# Variants of a minibinder against 7-cyano-7-deazaguanine synthase

The target is 7-cyano-7-deazaguanine synthase from Wolinella succinogenes.

Target sequence: MTSLTPSALSSSHALVVFSGGQDSTTCLGWAIKHFKSVEAITFDYGQRHRIEIEQSRLIAQKLGIKQFILEFDLFSKLGDSALLETSSDLKASPHRTKPHLPASFVPNRNALFFTLAHAYAQREGLTHIITGISEADYSGYPDCREEFITHLERTLNLGSDSSILFAYPLLHRNKAQTFALAKECGVLDLVLEESHTCYNGDRSHRYEWGYGCKECPACGLREKGWREYQASL

Starting binder sequence: NKEIRKLQKKLRKLQKKLRKLREALWRANKAIFEILFGPPEDFEGMTEEEKAAELVKLDARAAKLDGKIAKVRAKIFKVRQKLAAAQ

Predicted starting complex, target first:
């Protein structure tokens, strides 16, 4: 990979949209391997998985990465969001106006995040925004699709007369392939030890794939990805 | 006013050129991304040497387009200054 990296990337400055989870930590390692400099932006909007933000700070510190944490309270004012309430009360409920989506769906959440990241990147003179979106493993949320991010990138650049580029190295990777990329980029041990996946915030139980409760859907997906990754070795 | 209309026409032509150059640059950069990070099966018929050669070509094209864009933006800025002074 490094022998194929064009000068446009190796002389460029990346901003990683960084949550402290497995995917965004892998993106940090990928960005460090390919870009001249790397910074992280983390959004703190009162989400129920506060431990993930704490782990994000630890990861950024261990990697020596400048991290900007942007705090805001916009989602609570826009209506239905399981992200701000207990998941047990909302997991069985369909979305109020789009019943094919879960109650946790927040319209255009990534549009807001990527718009704010774009504004920050422009202010700081950064040239690329790295995001951990994937079509291979995600439930098909509309704001996680390549078509969506491609249109948003072009719109934001038109609106700001800029040329900032979005990169999404995980788009076609499932969880097993994401573990493999983390290994390739030298951050697998960091992903296993410090990144956070568990919806219940469990950091007291450690398994081969990391910390978690083994009962929530996120733990299940990470464990399945780990087994598949180990089988591919 | 004739002078203002002439400057406005020049500005529209420069803006059209800028949009075309930005589209070409965007396509070059996305082609680079697809070679580096797209599905491996899309490129099974290419050796690593062939991928490297294509990336060098695309990187050079992107750099050339960046230079052309900078020149067009400088011309647009100059026309906008003349329009402001004439109004």
């Amino acid at each position: 990979m490094t022998s194929l990296t064009p000068s446009a990337l190796s002389s460029s400055h990346a901003l990683v949209v960084f949550s402290g989870g497995q995917d965004s930590t892998t993106c940090l390692g990928w960005a460090i391997k390919h870009f001249k400099s790397v910074e992280a932006i983390t959004f703190d909007y009162g989400q129920r998985h506060r431990i993930e933000i704490e782990q994000s700070r630890l990861i950024a510190q261990k990697l020596g990465i400048k991290q900007f944490i942007l705090e805001f309270d916009l989602f609570s004012k826009l209506g239905d969001s399981a992200l701000l309430e207990t998941s047990s009360d909302l997991k069985a409920s369909p979305h109020r106006t789009k019943p094919h989506l879960p109650a946790s769906f927040v319209p255009n959440r990534n549009a807001l995040f990527f718009t704010l990241a774009h504004a920050y990147a422009q202010r700081e003179g950064l040239t690329h925004i790295i995001t951990g979106i994937s079509e291979a493993d995600y439930s098909g949320y509309p704001d996680c699709r390549e078509e969506f991010i491609t249109h948003l990138e072009r719109t934001l650049n038109l609106g700001s007369d800029s040329s900032i580029l979005f990169a999404y190295p995980l788009l076609h990777r499932n969880k097993a392939q994401t573990f493999a990329l983390a290994k390739e980029c030298g951050v697998l041990d960091l992903v296993l030890e410090e990144s956070h996946t568990c919806y219940n915030g469990d950091r007291s139980h450690r398994y081969e794939w990391g910390y978690g409760c083994k009962e929530c859907p996120a733990c299940g997906l990470r464990e399945k990805g780990w087994r598949e990754y180990q089988a591919s070795l | 006013n004739k002078e203002i209309r002439k400057l406005q026409k020049k500005l529209r032509k420069l803006q059209k050129k800028l949009r075309k150059l930005r589209e070409a640059l965007w396509r070059a950069n996305k082609a680079i991304f697809e070679i580096l990070f797209g599905p491996p099966e899309d490129f099974e018929g290419m050796t690593e040497e062939e991928k490297a050669a294509e990336l060098v070509k695309l990187d050079a094209r992107a750099a050339k387009l960046d230079g052309k864009i900078a020149k067009v933006r400088a011309k647009i800025f100059k026309v906008r200054q003349k329009l402001a002074a004439a109004q």

All structures and effects on binding are computed predictions, not experimental measurements.

## Round 1. F33W

F33W leaves predicted binding about the same as in the starting design, which remains the reference, the best design so far. Binder Phe33, in helix 1, rests against target Ala167 and Tyr168. Tryptophan cannot be placed reliably, so how the larger ring is accommodated is unclear.

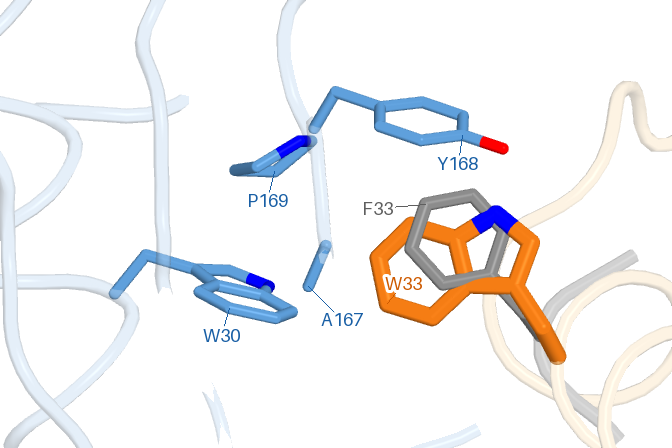
F33W near target Trp30, Ala167 and Tyr168, with the old side chain in gray, the new one in orange and target residues in blue. Throughout, dashed lines are the polar contacts of just the one model drawn; the text follows the consensus of the predictions, so the two can differ.

## Round 2. N29M

N29M is probably inferior by the score and is set aside. Binder Asn29, in helix 1, lies against target Leu165. A longer, nonpolar methionine might seem to suit that neighbour, but its geometry is too uncertain to explain the result.

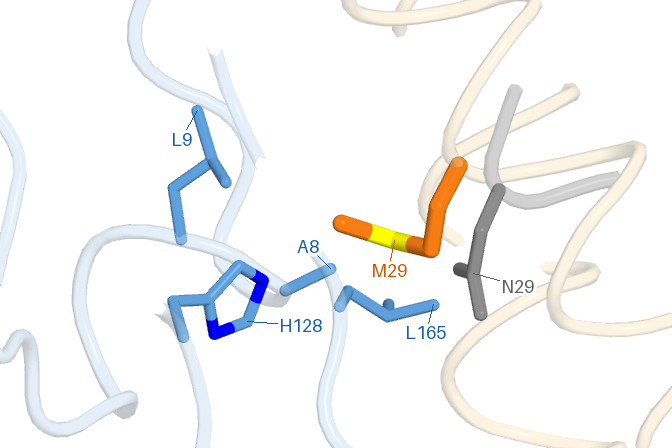
N29M with target Ala8, Leu9, His128 and Leu165.

## Round 3. F33L/D66Q

F33L/D66Q is predicted to bind better and becomes the reference. Binder Leu33 keeps the contact with target Ala167 and trades Tyr168 for Leu9, a fitting partner for an aliphatic side chain. Binder Lys30 gains a hydrogen bond to target Tyr168. Binder position 66, in helix 2, loses a negative charge but has no stable target contact before or after. This round cannot separate the two mutations.

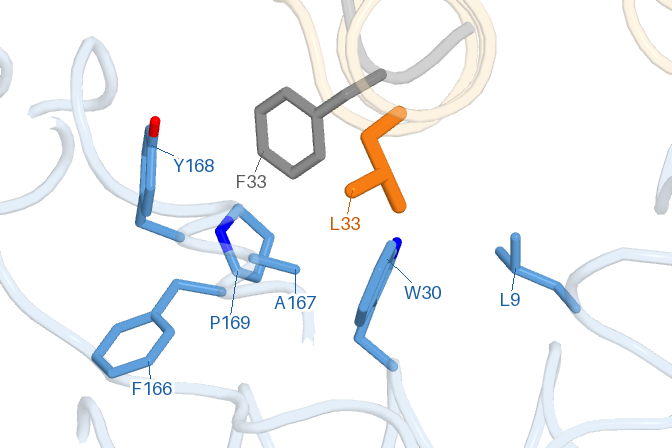
F33L among target Leu9, Trp30, Ala167 and Tyr168.

## Round 4. L33Y/R61K

With L33Y/R61K, predicted binding is probably weaker. Binder Tyr33 exchanges target Leu9 for Leu165, keeps Ala167 and hydrogen-bonds to the Tyr168 backbone. The binder shifts: its Arg22 loses a salt bridge to target Asp161, and its Trp26 leaves target Thr150 and Arg154. The conservative R61K, in helix 2, involves no lasting target contact.

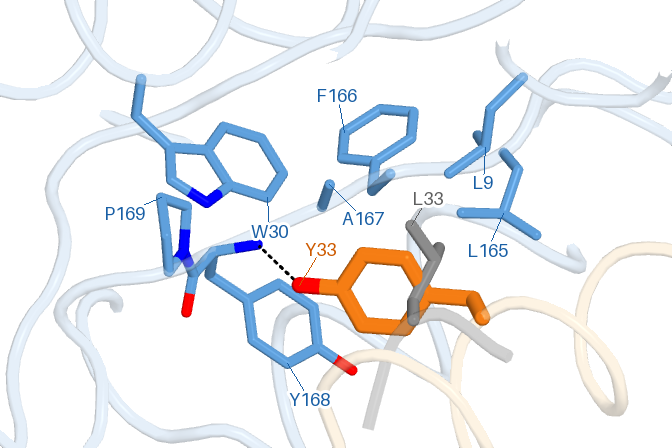
L33Y with target Leu9, Leu165, Ala167 and Tyr168.

## Round 5. I32W

The modelled interface deteriorates sharply with I32W. Binder Ile32, in helix 1, makes a nonpolar contact with target Pro6. The bulky indole may not fit there, although no dependable structure is available to check this.

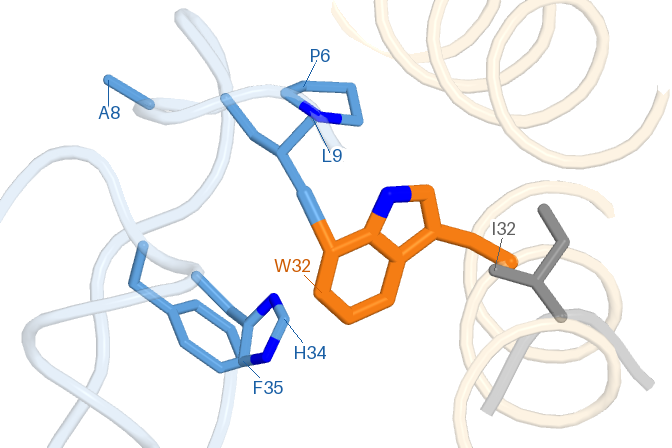
I32W beside target Pro6, Ala8 and Leu9.

## Round 6. L33Y

L33Y alone is probably inferior by the score, so the result of round 4 need not involve R61K. Binder Tyr33 gives up target Leu9, touches Trp30, Leu165 and Ala167, and again bonds to the Tyr168 backbone. Binder Arg22 and Trp26 suffer the same losses as before. Satisfying the tyrosine hydroxyl may draw helix 1 into a less favorable arrangement.

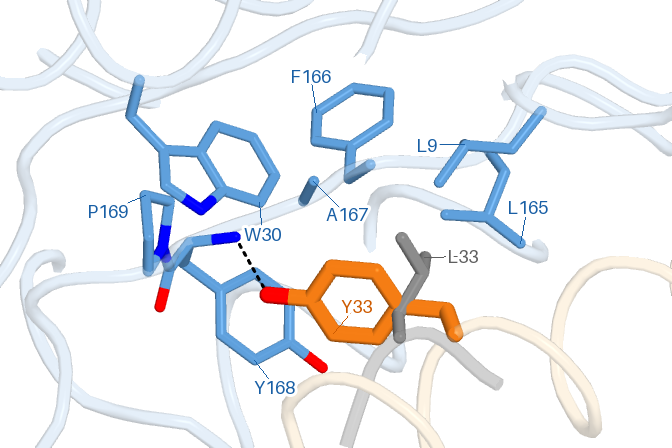
L33Y with target Trp30, Leu165, Ala167 and Tyr168.

## Round 7. R22F

R22F is predicted to be harmless but offers no advantage, and the reference stands. In helix 1, binder Arg22 pairs with target Asp161 and hydrogen-bonds to the Ser162 backbone, whereas phenylalanine simply lies against both. New packing by binder Leu25 and Leu33 may offset the polar bonds lost here and at binder Lys30.

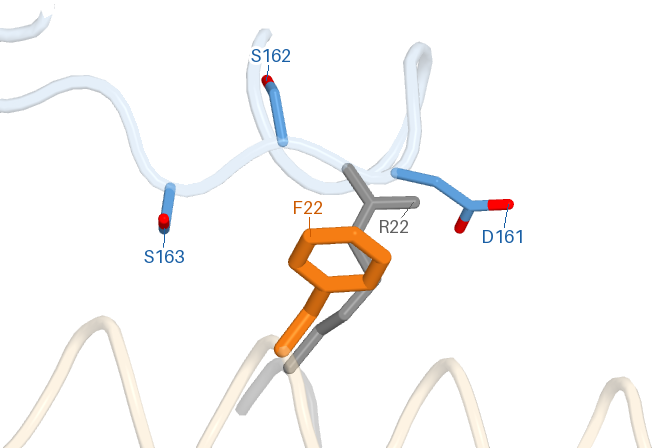
R22F near target Asp161, Ser162 and Ser163, with the old binder superimposed on the new pose.

## Round 8. R22L/A52K

Predicted binding is essentially unchanged by R22L/A52K, which is not kept. Binder Leu22 replaces the arginine's polar bonds with packing along the target loop from Asp161 to Ser163, again suggesting that the salt bridge is dispensable. Neither alanine nor lysine at binder position 52, in helix 2, engages the target consistently. The binder moves and its Trp26 leaves target Thr150 and Arg154, so that loss is not always costly overall.

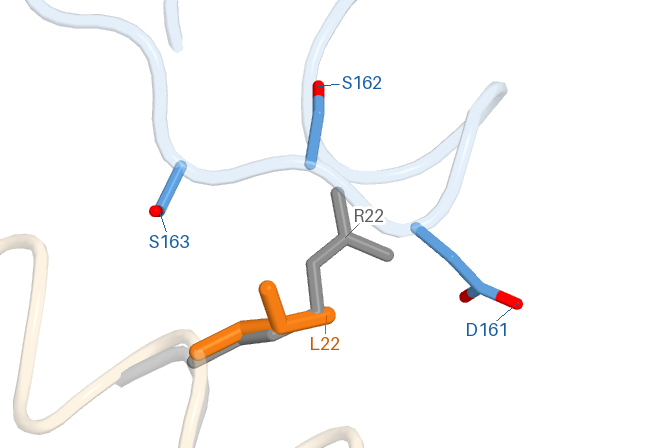
R22L beside target Asp161, Ser162 and Ser163, with the old binder overlaid on the new pose.

## Round 9. E41Q/A52W

E41Q/A52W is predicted to bind worse. Binder loop position 41 has no stable target partner in either form, while Trp52 reaches target Thr5 and Pro6. The binder is displaced, separating its Ile32 from target Pro6 and its Leu33 from target Leu9 and Ala167. The large ring plausibly wins its contacts at the expense of existing ones, although its effect is not isolated.

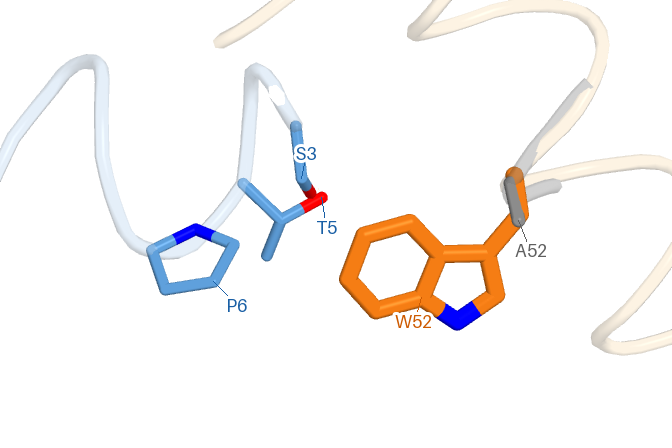
A52W near target Ser3, Thr5 and Pro6, with the old binder superimposed on the new pose.

## Round 10. N29F

N29F is predicted to be harmful. Where binder Asn29 meets target Leu165, phenylalanine lies against Thr127 and His128. The binder repositions, breaking the salt bridge from its Glu23 to target Arg154 and the packing of its Trp26 on target Thr150 and Arg154. Together with N29M, this suggests that the site disfavors larger nonpolar side chains.

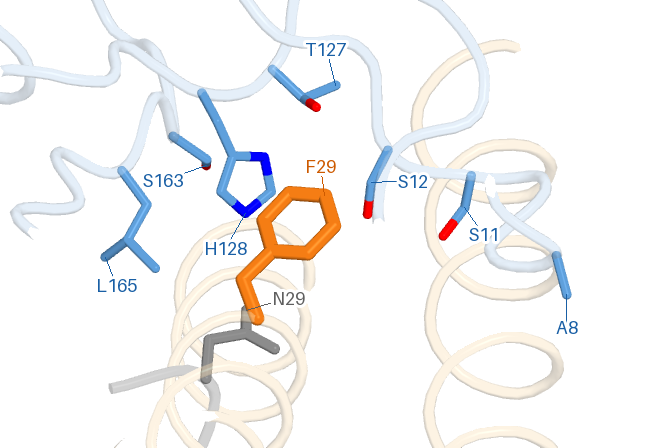
N29F with target Thr127, His128 and Leu165.

## Round 11. L36W/A52W

With L36W/A52W, predicted binding is far weaker. In the reference, binder Leu36, in helix 1, touches target Pro6, and binder Ala52 has no regular partner. Neither tryptophan can be positioned with confidence, so crowding against the target's N-terminal segment is only a possible explanation.

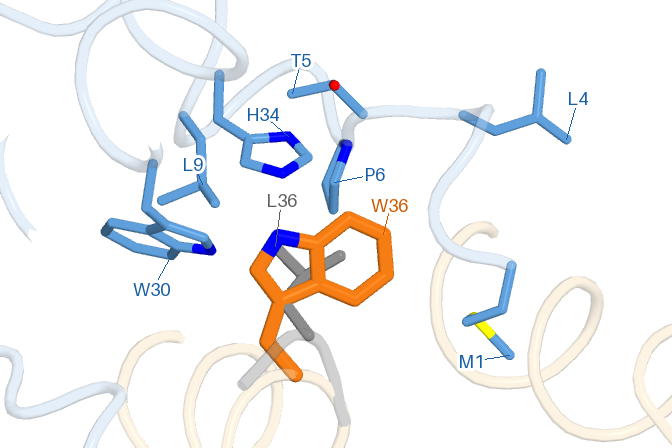
L36W near target Leu4, Thr5, Pro6 and Trp30.

## Round 12. E41S

E41S is about equal to the reference by the score and is not adopted. Neither side chain at this binder loop position holds on to the target. Elsewhere, binder Arg73 gains a salt bridge to target Asp161, while binder Ile32 leaves target Pro6 and binder Asp59 loses part of its grip on target Ser7 and Ala8. These changes may cancel.

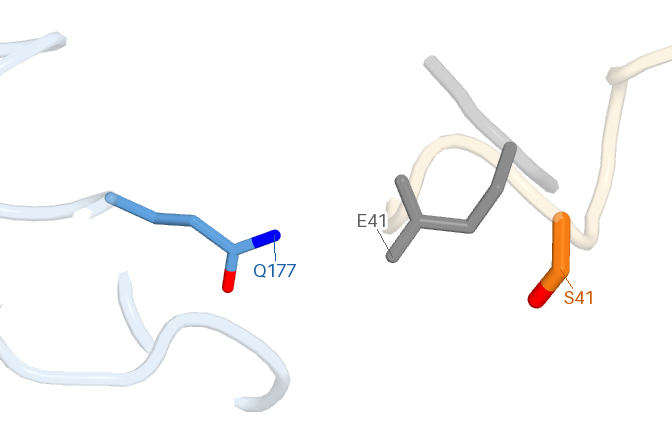
E41S with target Gln177.

## Round 13. R22K/D59N

The modelled interface probably deteriorates with R22K/D59N. Binder Lys22 keeps the salt bridge to target Asp161 but not the bond to the Ser162 backbone. Binder Asp59, in helix 2, hydrogen-bonds to target Ser7 and to the backbone of Ser7 and Ala8, whereas asparagine only grazes Ala8. A carboxylate is well suited to backbone NH and hydroxyl donors, and position 22 tolerates larger changes, so D59N is the likelier cause, though it is not tested alone.

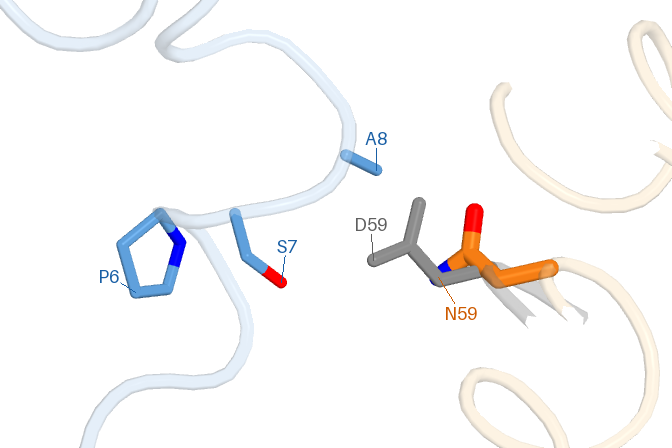
D59N beside target Pro6, Ser7 and Ala8.

## Round 14. N29L/A52D

For N29L/A52D, predicted binding is probably weaker. Binder Leu29 retains the contact with target Leu165, binder Asp52 adds a hydrogen bond to target Thr2, and binder Glu48 reaches target Met1. These gains do not account for the outcome, and either mutation could be responsible.

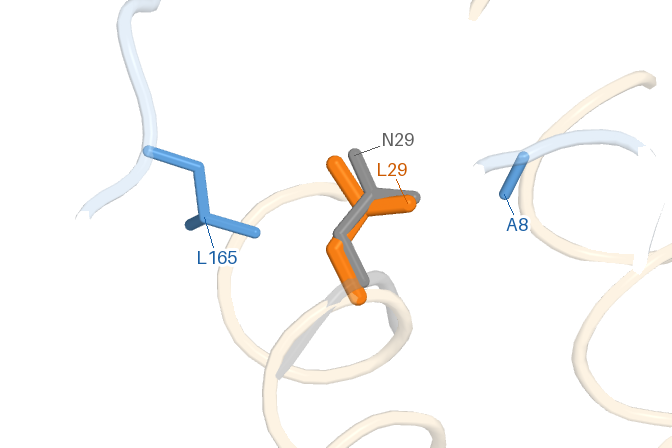
N29L with target Ala8 and Leu165.

## Round 15. L25H

The modelled interface improves with L25H, which joins F33L/D66Q in the new reference. Neither leucine nor the more polar histidine at this helix 1 position touches the target persistently. Binder Arg73 gains a salt bridge to target Asp161, but that also appears in round 12 without net benefit, so the contacts leave the improvement largely unexplained.

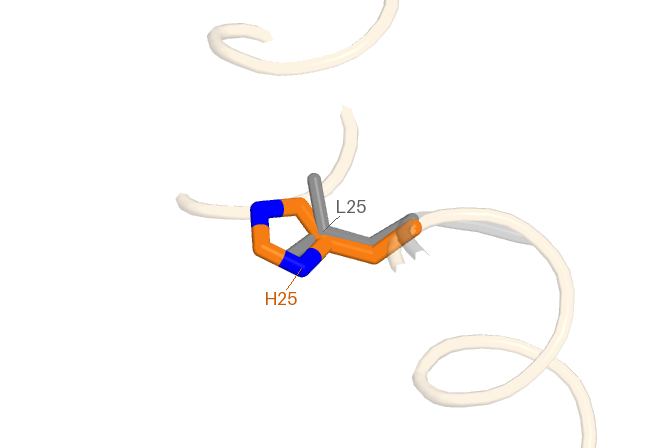
L25H, with no target residue near enough to be drawn.

## Round 16. L33F

L33F is predicted to bind slightly better and is carried forward. The restored binder Phe33 keeps target Ala167 but not Leu9. Binder Arg22, Lys30 and Leu36 lose contacts with target Ser162, Tyr168 and Pro6, respectively, so the small gain has no evident structural cause. It does suggest that D66Q contributes to the improvement in round 3, although the background now includes His25.

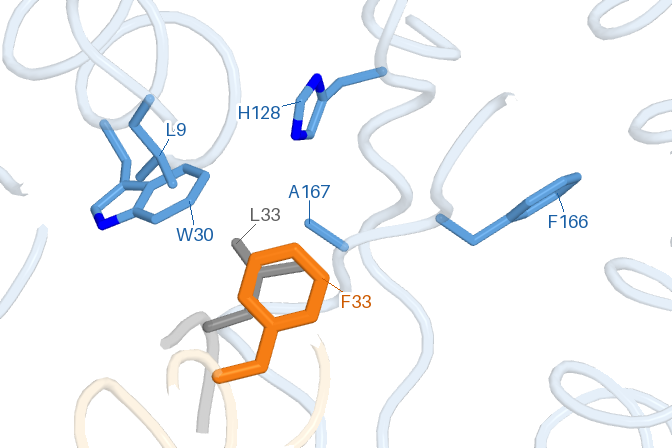
L33F among target Leu9, Trp30, His128 and Ala167.

## The best design and what the target favors

The best design is that of round 16, which differs from the start only by L25H/D66Q. It is predicted to bind far better than the start, and its interface is modelled with moderate confidence.

Final binder sequence: NKEIRKLQKKLRKLQKKLRKLREAHWRANKAIFEILFGPPEDFEGMTEEEKAAELVKLDARAAKLQGKIAKVRAKIFKVRQKLAAAQ

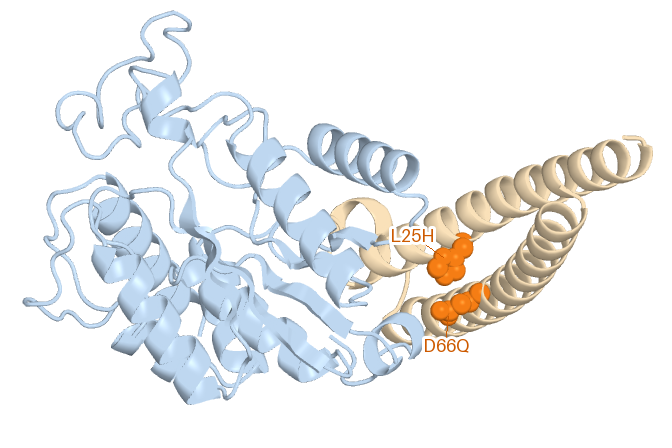
The final complex, with the target in pale blue, the binder in pale orange and the L25H/D66Q side chains as orange spheres.

The predictions favor a helix 1 that combines charge pairing with nonpolar packing. Binder Glu23 and Lys30 form salt bridges with target Arg154 and Glu153, respectively, and binder Trp26 lies on target Thr150 and Arg154 while bonding to Glu153. In the following loop, binder Phe37 covers target Trp30 and Ala167 to Pro169, and binder Pro39 meets target His172. These positions are not varied, so their importance is inferred from contacts alone. Also untested is a possible repulsion between binder Glu34 and target Glu146.

Among the varied binder positions, the predictions favor a small, polar asparagine at 29, isoleucine over tryptophan at 32, phenylalanine or nearly as good leucine at 33, and probably aspartate at 59 to hold target Ser7 and Ala8. Binder position 22 accepts either arginine or a nonpolar side chain. Histidine at 25 is favored, and possibly glutamine at 66, although neither contacts the target steadily.

The changes to avoid in the binder, by the same predictions, are large nonpolar residues at 29, probably tyrosine at 33, and above all tryptophan near target Pro6: clearly at 32 and, on the evidence of paired mutations only, at 36 and 52.